Mutating a nanobody against a GATA-type domain-containing protein

The target was a GATA-type domain-containing protein from Sutterellaceae, or possibly one domain of it: MNPNVTENLVCPVCKGRLGWNAESEEFLCTACGLAFAVRDGIPDMIAHDAREMTEEELEELRLKEKKAEASAARL

The starting nanobody was: EVQLVESGGGVVQPGGSLRLSCAASGSISSIPLMYWYRQAAGIERELIATISDSRRAKYVDSVKGRFTISRDNSENTMYLQMNSLRAEDTGLYYCAAIGEDRGGILLYWGQGTLVTVSS

The site combined target strand residues T6 to L9, W20, E25, F27 and V38 with loops around R17 and D40 to P43. The nanobody's third binding loop, CDR3, paired its backbone with the T6 to L9 strand. CDR1 lay against hydrophobic side chains, and CDR2 reached the target's acidic E25 and D40. Numbering runs sequentially along each chain, without an antibody scheme. Every structure and outcome here was computed, and nothing was measured.

The first variant changed E to M at position 100 and D to V at position 101, both in CDR3. Predicted binding improved, making it the incumbent, or best design so far. The glutamate had only grazed target R17, whereas methionine rested against target G19 and W20. Valine kept the hydrogen bond from the binder backbone to R17. Covering the tryptophan with a nonpolar side chain plausibly helped, but neither mutation was tested alone.

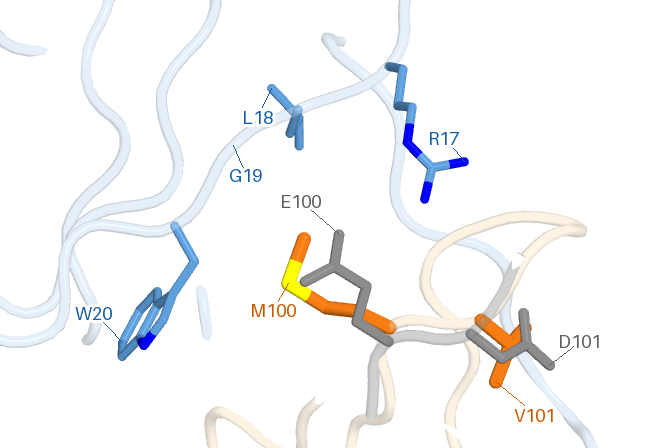
E to M at position 100 and D to V at position 101 beside target R17 to W20, with old side chains gray, new ones orange and target residues blue. Each close-up shows one of several predicted models, with close polar atoms joined by dashes; only those that persist from model to model count as bonds in the text.

Next came R to K at position 56 in CDR2 and Y to I at position 108 in CDR3. The modelled interface deteriorated, so the incumbent stayed. Arginine had formed a salt bridge with target E25 and a hydrogen bond to the backbone of target E23, while lysine scarcely reached E25. Its charge is the same, but it lacks arginine's broad hydrogen-bonding group. Isoleucine also gave up the tyrosine's contact with target V5, so either mutation could have been responsible.

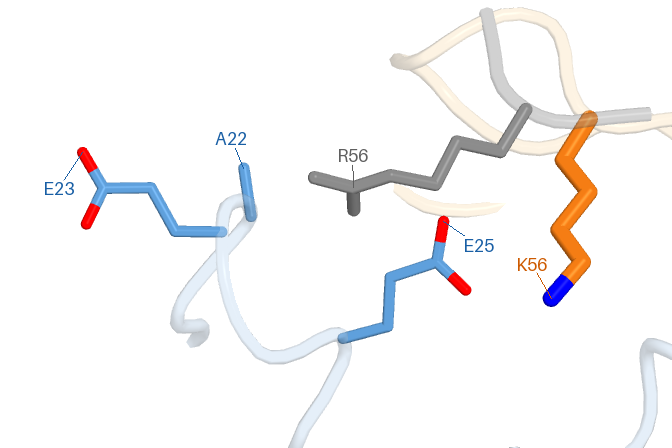
R to K at position 56 beside target A22, E23 and E25.

Changing Y to K at position 35 in CDR1 and S to T at position 52 in CDR2 reduced predicted binding sharply. The tyrosine had hydrogen-bonded to the backbone of target G41, and the serine to target E25. The variant could not be placed reliably on the target, so disruption of those bonds is only a possible explanation.

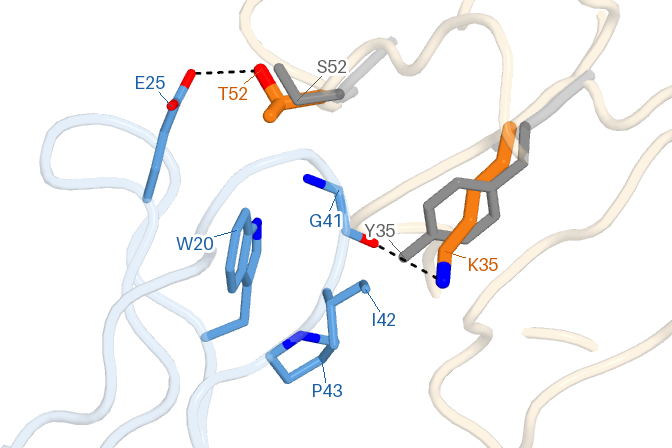
Y to K at position 35 and S to T at position 52 near target W20, E25 and G41 to P43.

With K to R at position 58 in CDR2 and G to R at position 104 in CDR3, predicted binding fell. R58 made a salt bridge with target D40, but R104 only brushed target N8, and binder V101 and I105 lost backbone hydrogen bonds to target R17 and N8, respectively. Replacing a flexible glycine may have distorted the loop.

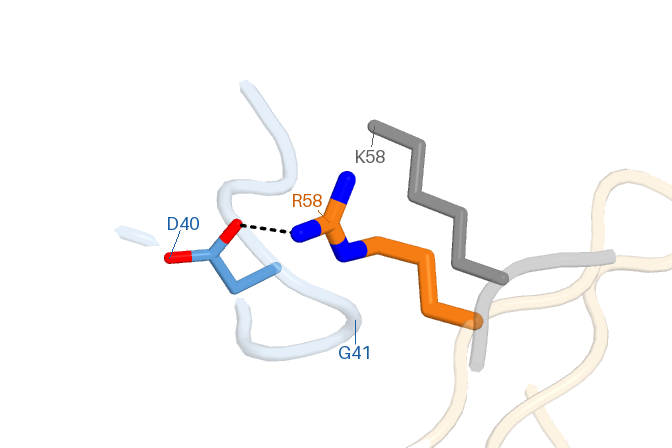
K to R at position 58 beside target D40 and G41.

A single mutation, T to L at position 50 in CDR2, made the modelled interface deteriorate greatly. Threonine had sat against target G41, and with leucine no dependable arrangement emerged. The larger side chain may not have fitted so close to the target backbone.

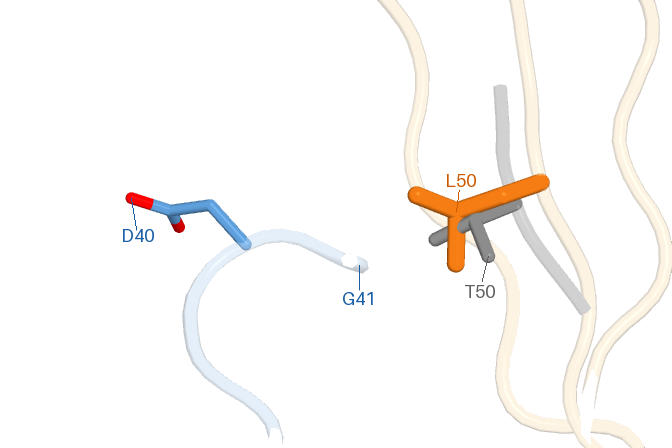
T to L at position 50 beside target D40 and G41.

Also in CDR2, S to L at position 54 improved predicted binding and was carried forward. Serine had hardly reached target A22 and E25, whereas leucine settled against the target loop at A22 and E23. Its longer nonpolar side chain probably suited the alanine methyl group and the carbon portion of the glutamate.

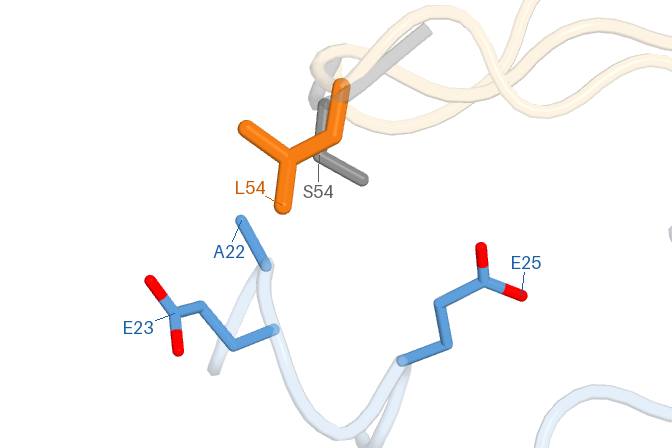
S to L at position 54 beside target A22, E23 and E25.

The next variant combined G to V at position 99 with L to F at position 106, both in CDR3. The modelled interface improved, and this became the incumbent. Position 99 had no persistent target contact before or after, and phenylalanine lay against target N8 as leucine had. The contacts did not explain the gain.

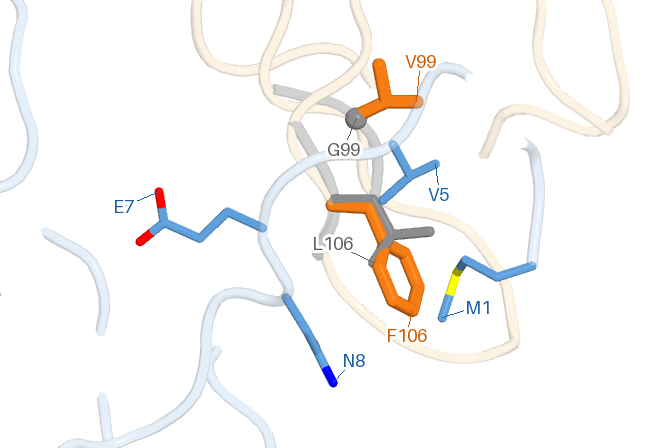
L to F at position 106 and G to V at position 99, with target M1, V5, E7 and N8.

In the same loop, I to M at position 105 and L to Y at position 107 left predicted binding about unchanged, and neither was kept. Backbone pairing with target L9 and E7 survived. Tyrosine added contacts with target M1 and L9, while methionine lacked the isoleucine's contact with target L18.

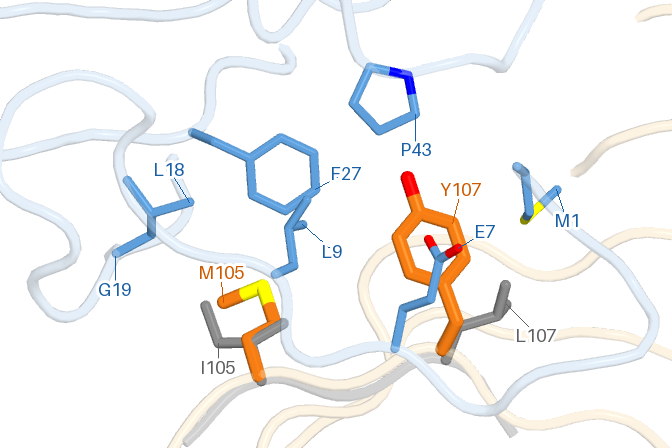
I to M at position 105 and L to Y at position 107 near target M1, E7, L9, L18 and F27.

On its own, I to M at position 105 made no appreciable difference to predicted binding, and the incumbent stood. Methionine still covered target L9 and F27 without reaching L18, suggesting that this hydrophobic patch accepted either side chain. By comparison, the previous variant's extra tyrosine contacts had apparently added little.

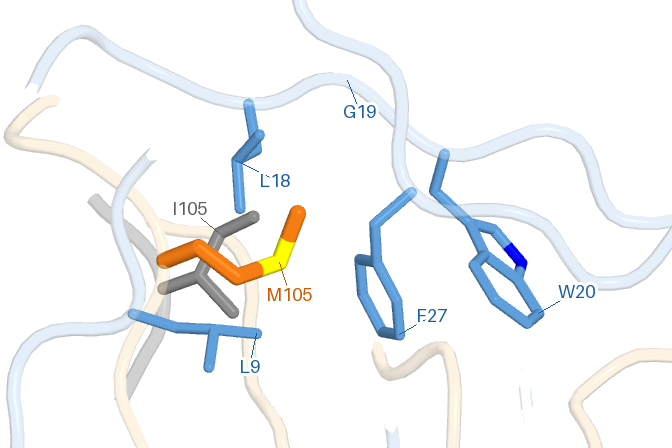
I to M at position 105 beside target L9, L18 and F27.

Changing R to M at position 102 in CDR3 left predicted binding level and was not adopted. The hydrogen bond to target R17 came from the binder's backbone and persisted, which may be why the positive charge was dispensable.

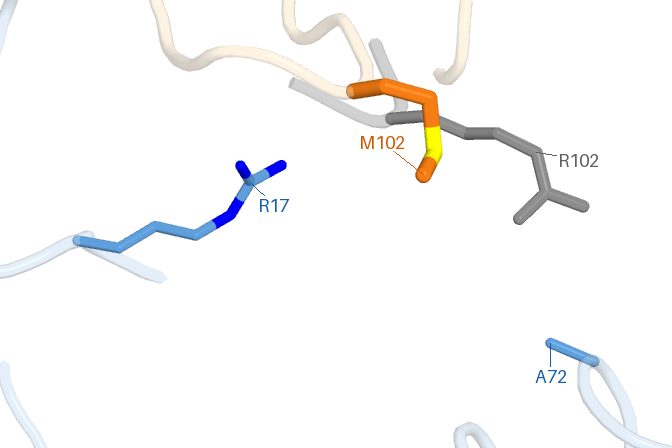
R to M at position 102 with target R17 and A72.

Another CDR3 variant paired I to P at position 98 with R to D at position 102. Predicted binding was reduced. Isoleucine had nestled among target L9, F27 and P43, but proline met target M45 instead. Aspartate lost the backbone bond to target R17, and binder Y35 lost its hold on target G41. Proline's rigid ring may have reshaped the loop, though the aspartate could also have contributed.

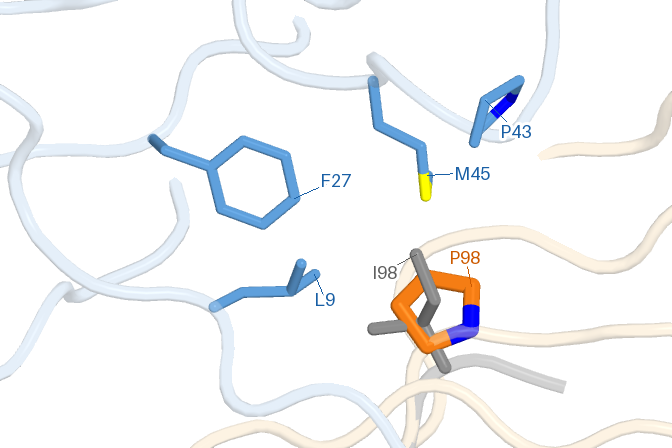
I to P at position 98 near target L9, F27, P43 and M45.

After Y to F at position 108, predicted binding was much the same, so tyrosine remained. It had no lasting target contact in the incumbent. Phenylalanine, which lacks the hydroxyl, leaned on target T6, while binder L107 lost its packing against target E7, perhaps an even trade.

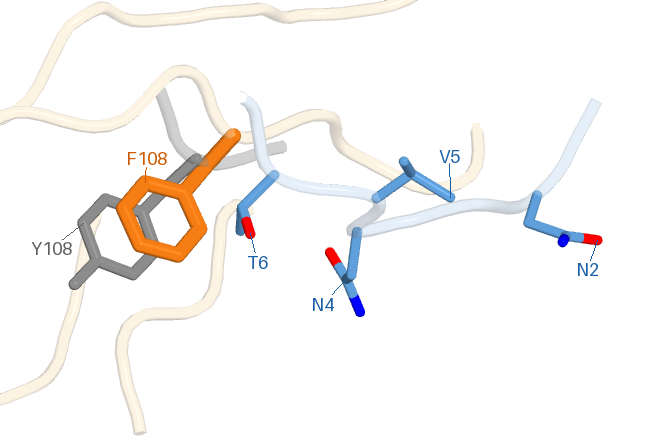
Y to F at position 108 beside target N4, V5 and T6.

In CDR2, S to K at position 52 with L to N at position 54 caused a large drop in predicted binding. Lysine replaced the serine's hydrogen bond to target E25 with a salt bridge, and asparagine also bonded to E25. However, the leucine's packing on target A22 and E23 disappeared, as did binder L33's contact with target W20, Y35's with target I42 and R56's bond to the E23 backbone. Attractive new polar contacts seem to have come at the expense of the surrounding fit.

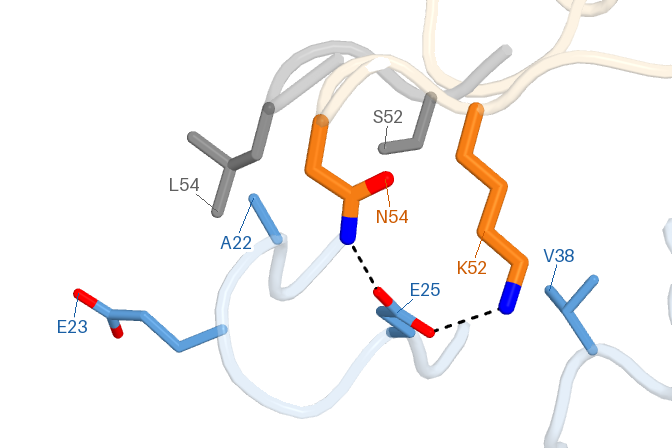
S to K at position 52 and L to N at position 54 near target A22, E23, E25 and V38.

When L to V at position 54 was combined with F to L at position 106, the modelled interface deteriorated. The shorter valine reached target A22 but no longer E23, while leucine kept target N8 and added V5. Lost reach at position 54 is a reasonable explanation, but the two effects were not separated.

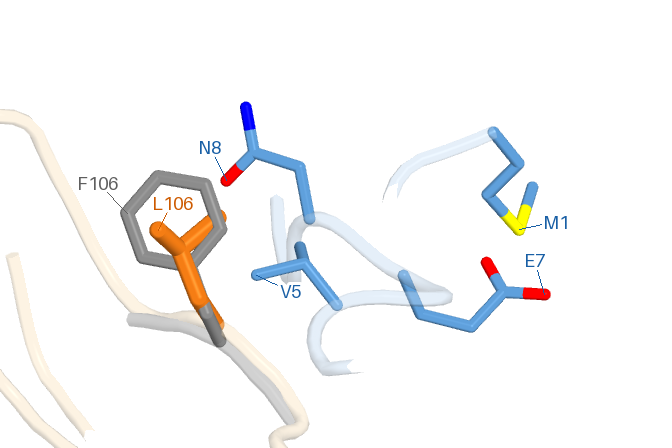
F to L at position 106 beside target V5, E7 and N8.

Changing I to R at position 98 reduced predicted binding. Arginine retained contact with target P43 but lost L9 and F27. Because this mutation came alone, it supported the inference that this nonpolar patch preferred a hydrophobic side chain to a long, charged one.

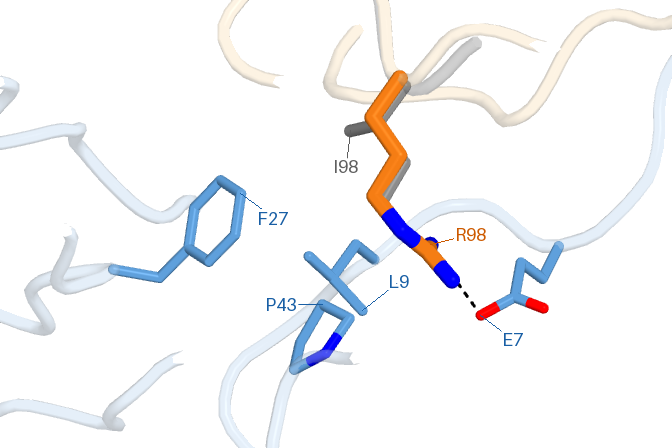
I to R at position 98 beside target E7, L9, F27 and P43.

With F to H at position 106, predicted binding was essentially unchanged, and the incumbent was retained. Histidine lay against target N8 just as phenylalanine had, suggesting that either flat ring could serve beside the asparagine.

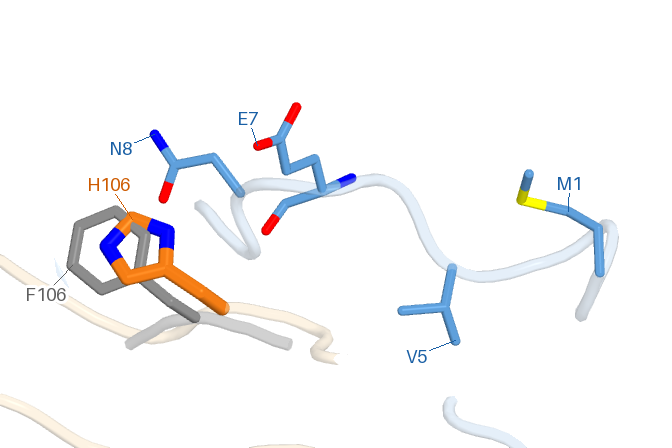
F to H at position 106 beside target V5, E7 and N8.

The best design overall carried S to L at position 54, G to V at 99, E to M at 100, D to V at 101 and L to F at 106. Its interface was modelled with confidence, and its predicted binding was greatly improved over the start.

Its sequence was: EVQLVESGGGVVQPGGSLRLSCAASGSISSIPLMYWYRQAAGIERELIATISDLRRAKYVDSVKGRFTISRDNSENTMYLQMNSLRAEDTGLYYCAAIVMVRGGIFLYWGQGTLVTVSS

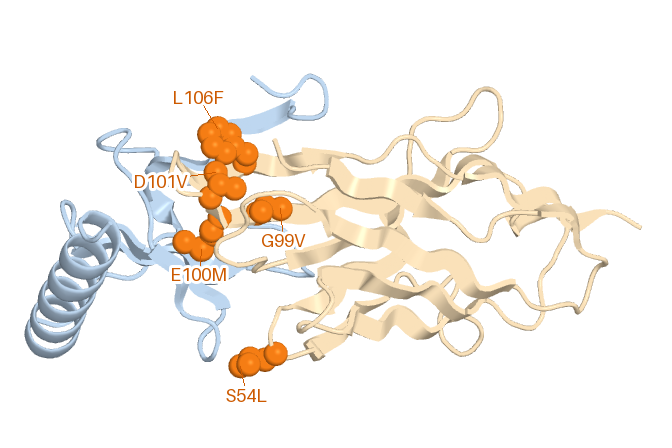
The whole final complex, with the target pale blue, the binder pale orange and side chains that differ from the start as orange spheres.

Against this target, the predictions favored hydrophobic cover for L9, W20, F27 and P43, supplied by binder P32, L33, I98, M100 and isoleucine or methionine at 105. Binder positions 105 and 107 paired with the target strand through their backbones and tolerated the substitutions tried, with phenylalanine or histidine between them. Around target A22 to E25, the favored binder combination was a small S52, a nonpolar L54 and R56, while Y35 and a compact T50 met target G41. The predictions argued against leucine at 50 and arginine at 98. Less certainly, because the mutations came in pairs, they also disfavored lysine at 35 or 52, shorter or polar replacements for L54, proline at 98 and arginine at 104. A new salt bridge was no guarantee of better predicted binding.